# Edits to a minibinder against a Selenomonas HIRAN domain protein

An arginine, long and positively charged, stands in a loop of this target, a HIRAN domain protein from Selenomonas. The site around it includes a neighbouring methionine, a stretch of strand and a short helix. None of the binders was made or assayed, so all structures and outcomes here are computed.

Target sequence: MQLTKGMPSALVGAWGGDTLPPAPFAQEIYLTHFPIAGAYYVEGWGDLVKDMRAGDMLNLLREPENEHDTYAIKVVDAAQKKLGYMPRRMNHIPARLMDAGKLLYVKITQVDADDLVMELDLFLRE

Starting 82-residue minibinder: GKEELKEAIKEFIEEMKKAKKKGDIEDFYDAALLAIVKLYSKGFNEDYIRKIQKLAHDVLETGDKEIMSEIIEFLEKILKKL

The two are predicted to dock like this:
């Protein structure tokens, strides 16, 4: 029997933890979850998101020139087209982190092109 | 170091208490997010951070002052063990 060939890695490493070094920096930190805001006002939104799936990453862009919300954060696709915003009630700390040079991005947890729904997890890369 | 973390957590707790007293859900949520970032940057246990994240989201959804108190008490316990 060829145990070393088919042996689970956990068994080989005696996965008691001392064979794995601590993770280095540059970790992905989950901050919060939010529904996209303002999808209704984006013309052709369904077509923009039709090929998007849970797990897909999307970029964030600050919109400090927004006269109605100086903390505005746009959620954008790969072509930088606006899909909507992070909700105003939730954007203060994320906006300040971005303005301080921190990298923030989102991952889709649910999207429904017909119902104009997109649920997002917010991450900080340290 | 450790003293810097203690002082930061004390500050966040005081901000949360002020926000809870005023019923200011957004200020409470902001303080909770800052606490999450600070604890994470210091390598704090992820399970504790996830608990704060979930409770903070619940506060944002409900405005429930009992949940606000739960977060404050949890942070106070963490502070005592530092």
């Amino acid at each position: 029997m060829q145990l070393t060939k088919g042996m689970p890695s956990a068994l080989v490493g005696a996965w008691g933890g001392d064979t794995l070094p601590p993770a280095p920096f540059a970790q992905e930190i989950y901050l919060t979850h939010f529904p996209i805001a303002g999808a209704y006002y984006v013309e052709g939104w369904g077509d923009l998101v039709k090929d998007m799936r849970a797990g897909d990453m999307l970029n964030l862009l600050r919109e400090p020139e927004n006269e109605h919300d100086t903390y505005a954060i746009k959620v954008v696709d790969a072509a930088q087209k606006k899909l909507g915003y992070m909700p105003r009630r939730m954007n203060h700390i994320p906006a300040r982190l971005m303005d301080a040079g921190k990298l923030l991005y989102v991952k889709i947890t649910q999207v429904d092109a017909d119902d104009l729904v997109m649920e997002l997890d917010l991450f900080l890369r340290e | 170091g450790k003293e810097e973390l203690k002082e930061a957590i004390k500050e966040f707790i005081e901000e949360m208490k002020k926000a809870k007293k005023k019923g200011d859900i957004e200020d409470f949520y902001d303080a909770a997010l800052l606490a999450i970032v600070k604890l994470y940057s210091k390598g704090f246990n992820e399970d504790y951070i996830r608990k704060i994240q979930k409770l903070a989201h619940d506060v944002l959804e409900t405005g429930d002052k009992e949940i606000m108190s739960e977060i404050i008490e949890f942070l106070e316990k963490i502070l005592k063990k530092l």

That arginine is target Arg89. The starting binder met the site with helices 2 and 3. Each mutant was built on, and compared with, the best design at the time, called the parent.

## 1. Positions 25, 30 and 60

Note on p.Ile25Glu/p.Asp30Thr/p.Leu60Asp: predicted binding fell sharply, and no reliable pose emerged. In the parent, helix 2's Ile25 had no lasting target contact, while Asp30 hydrogen-bonded to target His92 and lay against Ile93. Helix 3's Leu60 rested on target Arg89 and Met90. A short, charged aspartate probably covered that surface poorly, though any of the edits could have contributed.

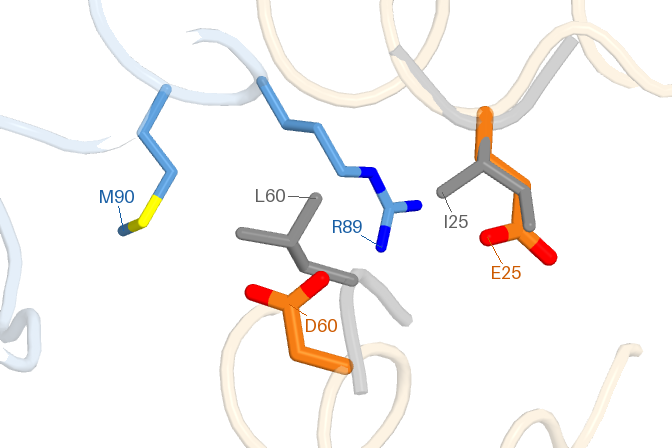
p.Leu60Asp and p.Ile25Glu overlaid on the parent's pose near target Arg89 and Met90, with old side chains gray, new ones orange and target residues blue. Each close-up shows one of several predicted models, with close polar atoms joined by dashes; only those that persist from model to model count as bonds in the text.

## 2. Positions 29, 37 and 40

Introducing p.Tyr29Phe/p.Val37Trp/p.Tyr40Met into helix 2 greatly decreased predicted affinity and left the placement uncertain. Binder Tyr29 had hydrogen-bonded to target Thr32 and touched Met90. Binder Tyr40 had hydrogen-bonded to target Gln27 and leaned on it and Ile29. Both hydroxyls were now gone. The binder's Val37 had only grazed target Leu31, Leu97 and Leu124, but tryptophan may have overfilled that space.

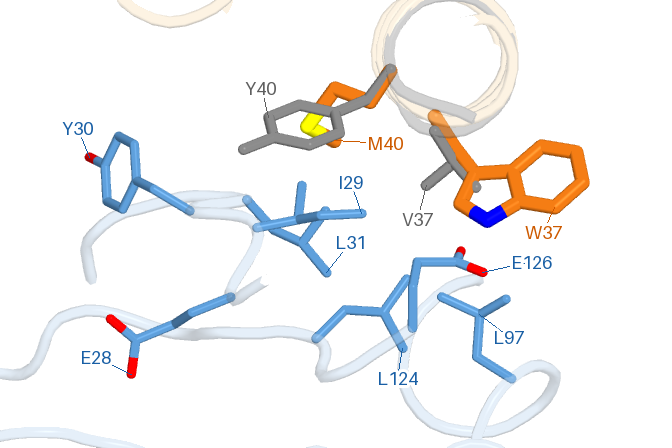
p.Tyr40Met and p.Val37Trp overlaid on the parent's pose near target Ile29, Leu31, Leu97 and Leu124.

## 3. Position 40

The p.Tyr40His mutant was predicted to bind about as well as the parent, which was kept. The smaller ring lost target Gln27 but stayed against Ile29, and the backbone of binder Leu60 gained a hydrogen bond to target Arg89. The Gln27 bond therefore seemed dispensable.

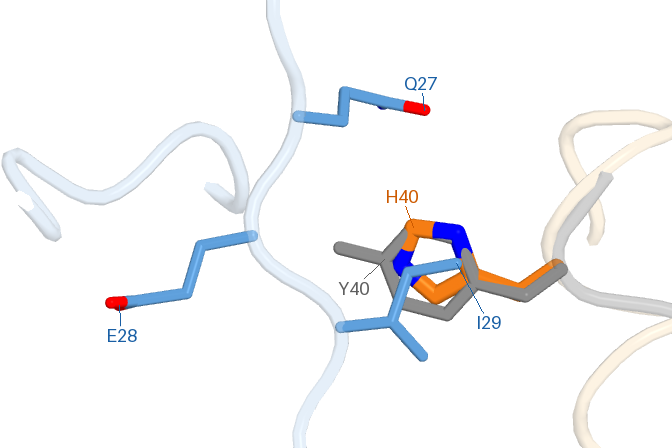
p.Tyr40His beside target Gln27, Glu28 and Ile29.

## 4. Positions 29 and 53

Following p.Tyr29Asn/p.Gln53Met, the modelled complex was much less stable, with no dependable arrangement. Asparagine removed the ring that had covered target Met90. On helix 3, binder Gln53 had lain along target Tyr30 and hydrogen-bonded to its backbone, a bond that methionine's side chain cannot replace. Either loss could have mattered.

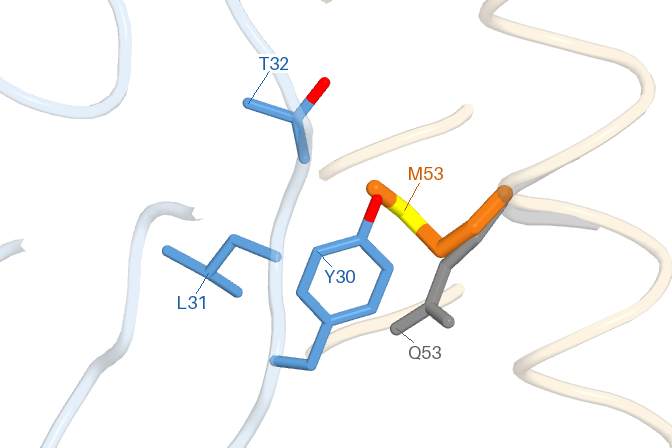
p.Gln53Met overlaid on the parent's pose by target Tyr30, Leu31 and Thr32.

## 5. Positions 29, 34, 40 and 60

In this binder, p.Tyr29His/p.Leu34Glu/p.Tyr40His/p.Leu60Tyr reduced predicted binding. Binder His29 bonded to and touched target Thr32 but no longer reached Met90. Binder Glu34, on helix 2, still met target Ile93, now bringing a charge to a greasy surface. The binder's His40 again kept only target Ile29.

Binder Tyr60 retained the leucine's contacts and added a hydrogen bond to target Arg89, while binder Leu33 picked up target Leu31 and Thr32. Since His40 alone had been neutral, the cost probably lay among the other edits.

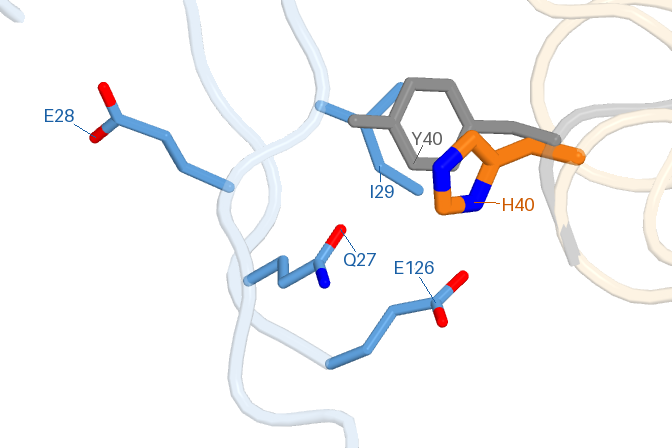
p.Tyr40His near target Gln27, Glu28, Ile29 and Glu126.

## 6. Positions 37, 40 and 60

Assessed as a set, p.Val37Gln/p.Tyr40Leu/p.Leu60Val fell far below the parent in predicted binding and gave no trustworthy pose. Glutamine brought a polar amide toward the target's leucines, leucine replaced the ring over target Ile29, and valine shortened the side chain by target Met90. Their effects could not be separated.

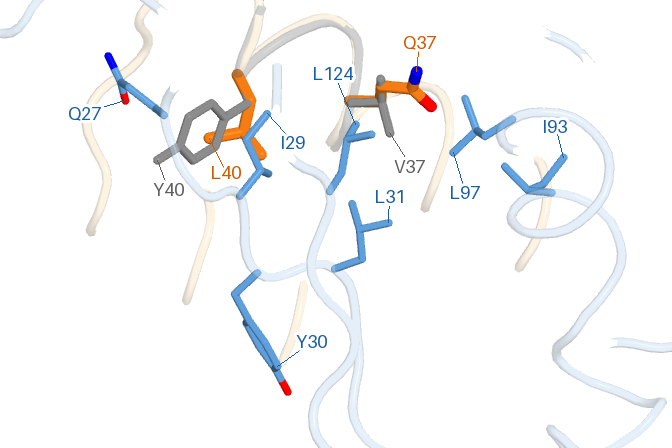
p.Tyr40Leu and p.Val37Gln overlaid on the parent's pose near target Ile29, Leu31, Leu97 and Leu124.

## 7. Position 40

Note on p.Tyr40Glu: predicted binding dropped steeply, and the binder could not be placed with confidence. Histidine had been tolerated here without reaching target Gln27, so losing that bond was an unlikely explanation. More plausibly, glutamate gave up the ring against target Ile29 and put negative charge near target Glu28 and Glu126.

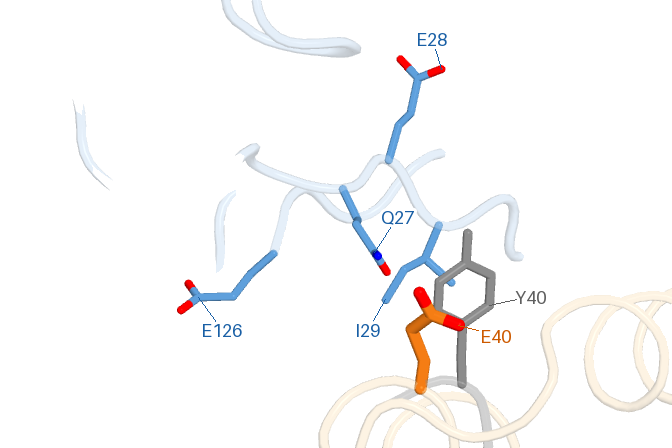
p.Tyr40Glu near target Gln27, Glu28, Ile29 and Glu126.

## 8. Positions 37 and 53

Introducing p.Val37Ile/p.Gln53Glu lowered predicted affinity by a wide margin, with no clear pose. Isoleucine added only one carbon facing the target's leucines. Glutamate kept glutamine's shape but lost its hydrogen-bond donor, which may have broken the link to the backbone of target Tyr30. Neither edit was tried alone.

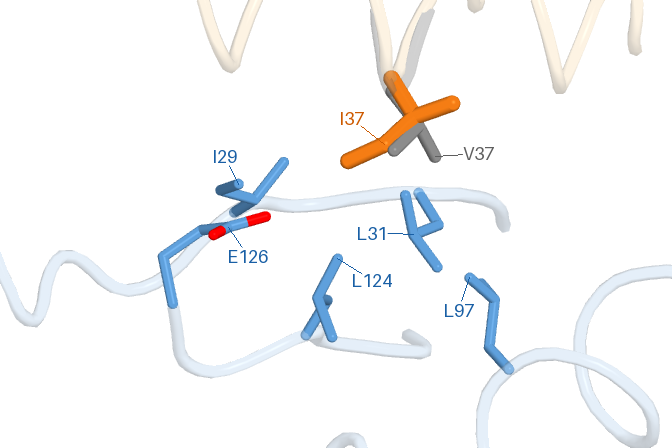
p.Val37Ile overlaid on the parent's pose near target Leu31, Leu97 and Leu124.

## 9. Position 29

The p.Tyr29Glu mutant was expected to bind far more weakly, and its position on the target was unresolved. Tyrosine had spanned target Thr32 and Met90. Glutamate can accept hydrogen bonds but offers no broad nonpolar face. Together with the asparagine and histidine mutants, this suggested that covering Met90 mattered more than bonding to Thr32.

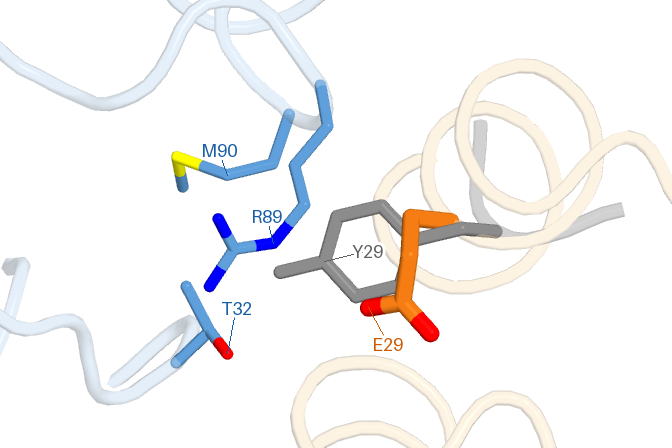
p.Tyr29Glu near target Thr32, Arg89 and Met90.

## 10. Positions 29, 41 and 53

Following p.Tyr29Phe/p.Ser41Arg/p.Gln53Arg, the modelled complex was far more stable, and this mutant became the parent. Binder Phe29 gave up the hydrogen bond but rested on both target Thr32 and Met90. On helix 2, where serine had made no lasting contact, Arg41 touched target Glu126 and formed a salt bridge with it, despite the like charge of target Lys102 nearby.

Binder Arg53 kept the bond to the target's Tyr30 backbone and stretched along Tyr30, Leu31 and Thr32. The pose shifted, and binder Leu33 gained target Leu31. The arginines' reach was a plausible source of the gain, though no edit was isolated.

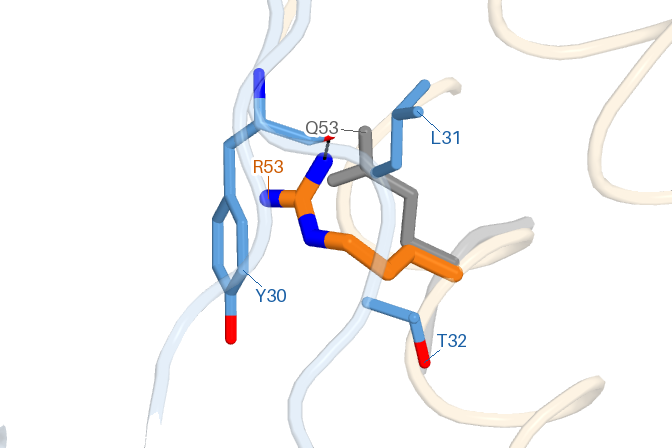
p.Gln53Arg along target Tyr30, Leu31 and Thr32.

## 11. Positions 29, 30, 34 and 40

In this binder, p.Phe29Leu/p.Asp30Ser/p.Leu34Ile/p.Tyr40Ala severely reduced predicted binding, leaving no credible pose. The edits removed the rings over target Met90 and Ile29 and reshaped two side chains that had met target Ile93. Helix 2 probably lost too much contact surface at once.

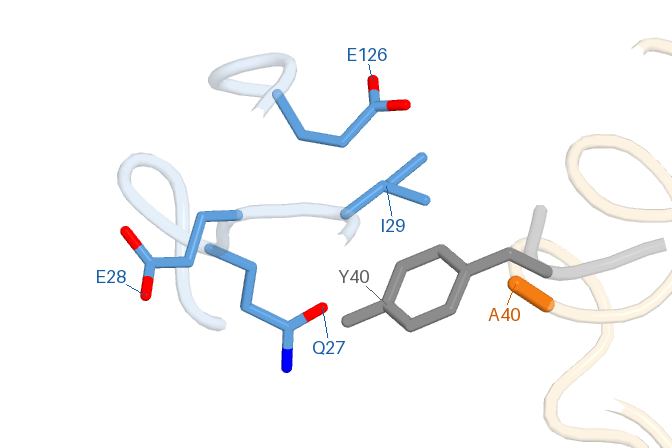
p.Tyr40Ala overlaid on the parent's pose near target Gln27, Glu28, Ile29 and Glu126.

## 12. Positions 26, 33 and 57

Assessed together, p.Glu26Tyr/p.Leu33Met/p.His57Arg badly underperformed the parent in predicted binding, with no settled placement. Helix 2's Glu26 had lain against target Arg89, and helix 3's His57 against target His33. Binder Leu33 had nestled among target Leu31, Ile93 and Pro94. Flexible methionine may have fitted there less well, and the other edits made the face near target Arg89 more positive.

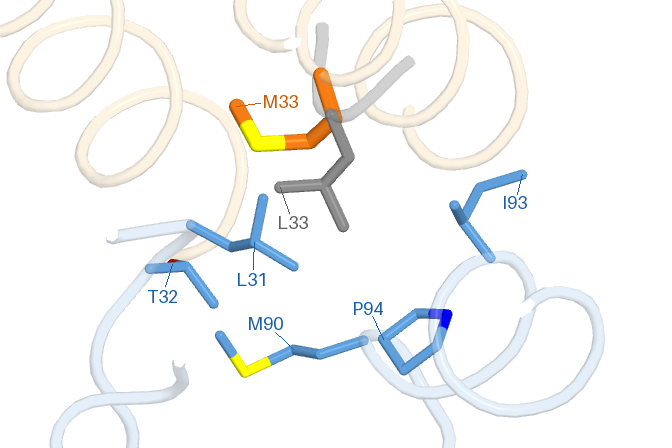
p.Leu33Met overlaid on the parent's pose among target Leu31, Ile93 and Pro94.

## 13. Positions 26, 33 and 37

Note on p.Glu26Lys/p.Leu33Tyr/p.Val37Phe: predicted binding was much weaker, and no convincing pose was found. Lysine put a positive charge where glutamate had met target Arg89. Large rings replaced binder Leu33, which had touched target Leu31, Ile93 and Pro94, and Val37, which had touched target Leu124. Repulsion, crowding or both could have been responsible.

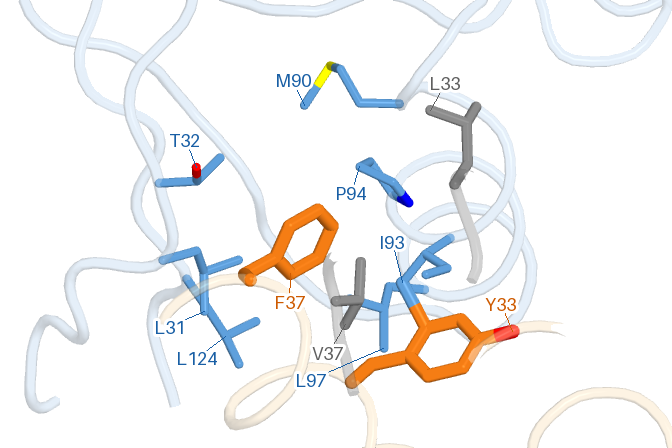
p.Val37Phe and p.Leu33Tyr near target Leu31, Ile93, Pro94 and Leu124.

## 14. Position 61

Introducing p.Glu61Met into helix 3 increased predicted affinity, and the edit was carried forward. Glutamate had formed a salt bridge with target Arg89, whereas methionine made no persistent target contact. The pose moved, but the contacts did not explain the gain.

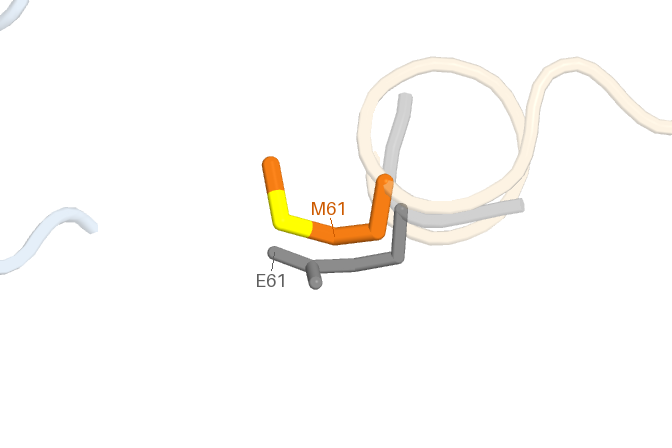
p.Glu61Met with the parent overlaid on the new pose and no target residue close enough to draw.

## 15. Position 45

The p.Asn45Ile mutant was predicted to bind less well than the parent. This loop position had no lasting target contact with either side chain, so the contacts offered no explanation. The pose shifted, perhaps because asparagine suited the binder's loop better than a branched, nonpolar residue.

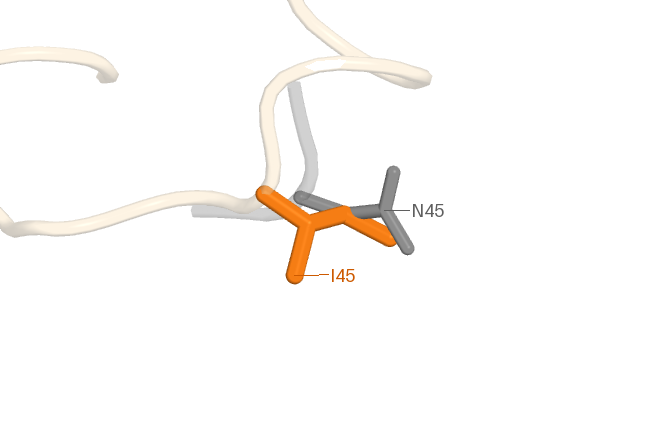
p.Asn45Ile with the parent overlaid on the new pose and no target residue within drawing range.

## 16. Positions 37 and 57

Following p.Val37Ile/p.His57Tyr, the modelled complex was more stable, and both edits were kept. Binder Ile37 reached target Leu31 as well as Leu124. Binder Tyr57 traded histidine's hydrogen bond to the target's His33 backbone for packing against His33 and Met90. As the pose shifted, binder Glu11 bonded to the backbone of target Ala10, and binder Leu34 met target Leu11.

Fuller nonpolar packing was a likely reason. Ile37's acceptance here also cast suspicion on Glu53 in mutant 8, although the parents differed.

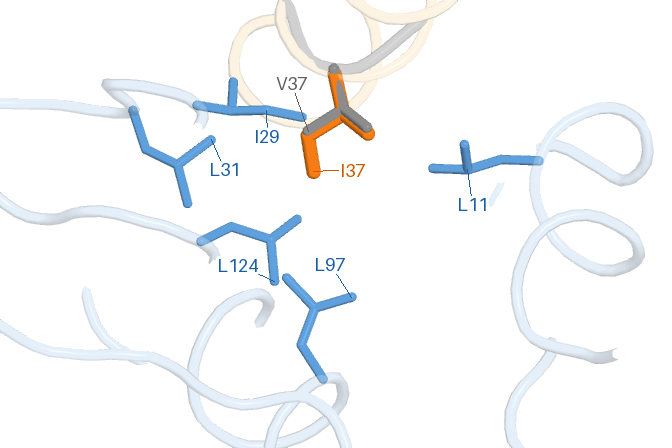
p.Val37Ile near target Leu31, Leu97 and Leu124, with the parent overlaid on the new pose.

## 17. Positions 8, 28, 40 and 60

In this binder, p.Ala8Val/p.Phe28Ala/p.Tyr40Phe/p.Leu60Val boosted predicted binding, making it the new parent. Helix 1's Ala8 had brushed target Ala10, but Val8 made no lasting target contact, and neither did either residue at binder position 28. Binder Phe40 stayed on target Ile29 while losing tyrosine's bond to the Glu28 backbone. Binder Val60 preserved the contacts with target Arg89 and Met90, including its backbone bond to Arg89.

Binder Met61 gained target Pro35. The recent contacts with target Ala10 and Leu11 disappeared, as did Arg41's packing on target Glu126, though its salt bridge remained. These exchanges did not clearly explain the improvement.

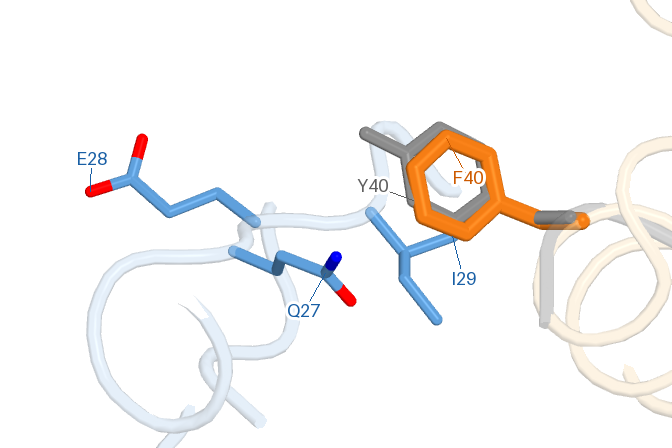
p.Tyr40Phe beside target Gln27, Glu28 and Ile29.

## 18. Positions 15, 16 and 77

Assessed as a group, p.Glu15Asp/p.Met16Leu/p.Lys77Glu matched the parent in predicted binding and was not adopted. These positions, in helices 1 and 4, had no sustained target contact before or after, consistent with the lack of change.

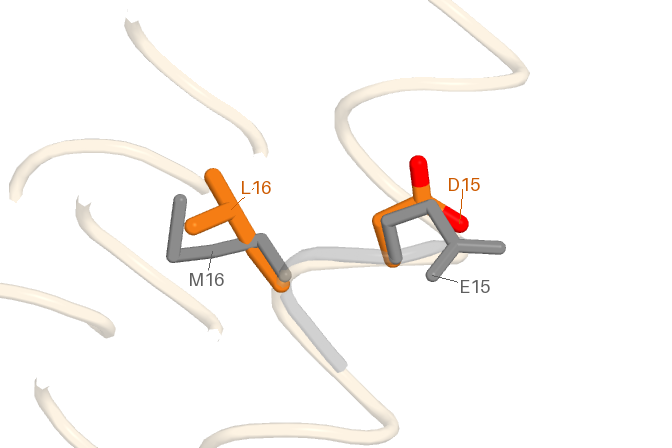
p.Glu15Asp and p.Met16Leu, with no target residue near enough to draw.

## 19. Positions 26, 29, 30 and 34

Note on p.Glu26Asp/p.Phe29Leu/p.Asp30His/p.Leu34Met: predicted binding declined steeply. The shorter binder Asp26 only skimmed target Arg89, His92 and Ile93. Binder Leu29 kept target Met90 but lost Thr32. Binder His30 still met target Ile93, whereas Met34 lost it. The backbone of binder Val60 lost its bond to target Arg89, although Met61 now touched that arginine. The fit seemed to have loosened in several places at once.

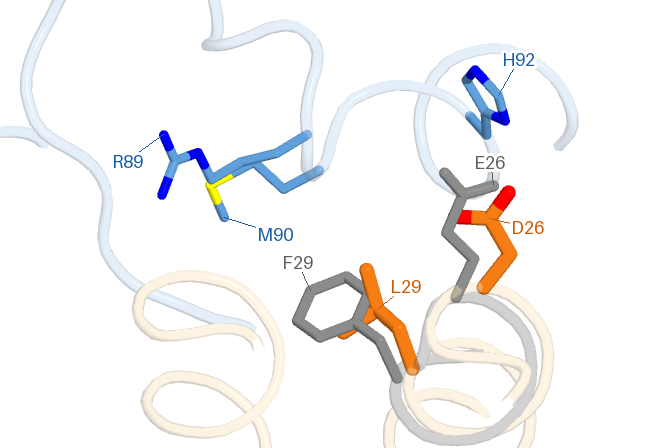
p.Phe29Leu and p.Glu26Asp near target Arg89, Met90 and His92, with the parent overlaid on the new pose.

## The resulting design

Mutant 17 was the best overall, combining its edits with those of mutants 10, 14 and 16. It was predicted to bind far better than the starting design, with a confidently modelled interface.

Final sequence: GKEELKEVIKEFIEEMKKAKKKGDIEDAFDAALLAIIKLFRKGFNEDYIRKIRKLAYDVVMTGDKEIMSEIIEFLEKILKKL

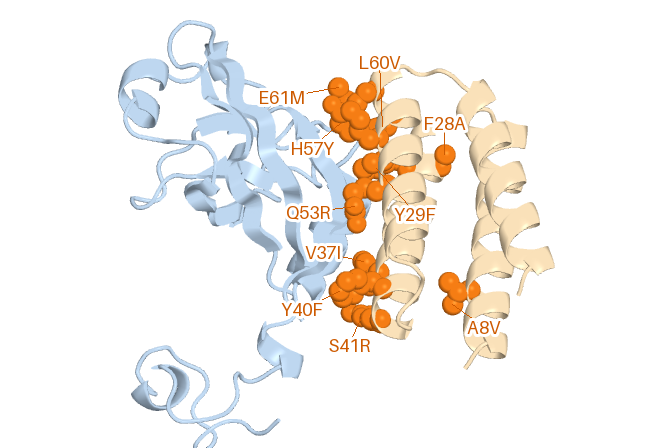
The whole final complex, with the target pale blue, the binder pale orange and side chains that differ from the start as orange spheres.

## What the target wants

The predictions favored a largely nonpolar face on binder helix 2. Phe29 covered target Thr32 and Met90, and Phe40 lay on target Ile29, with neither ring needing a hydroxyl. Between them, medium-sized aliphatic side chains fitted: Leu33 against target Leu31, Ile93 and Pro94, Leu34 against Ile93, and Ile37 against Leu31 and Leu124. The binder's Glu26 and Asp30 stayed beside target Arg89 and Ile93, respectively.

Long, positive side chains were favored at binder position 41, for a salt bridge to target Glu126, and at 53, for a hydrogen bond to the target's Tyr30 backbone. Further along helix 3, the favored residues were Tyr57 on target His33 and Met90, Val60 on Arg89 and Met90, and Met61, which finished against Pro35.

The clearest changes to avoid, each predicted to weaken binding on its own, were glutamate at binder position 29 or 40 and isoleucine at 45. Methionine was likewise preferred over glutamate at 61, despite the lost salt bridge. Large rings at 33 or 37, a side chain unable to donate a hydrogen bond at 53, and replacements for Glu26 were also disfavored, but only alongside other edits, so those warnings are less certain.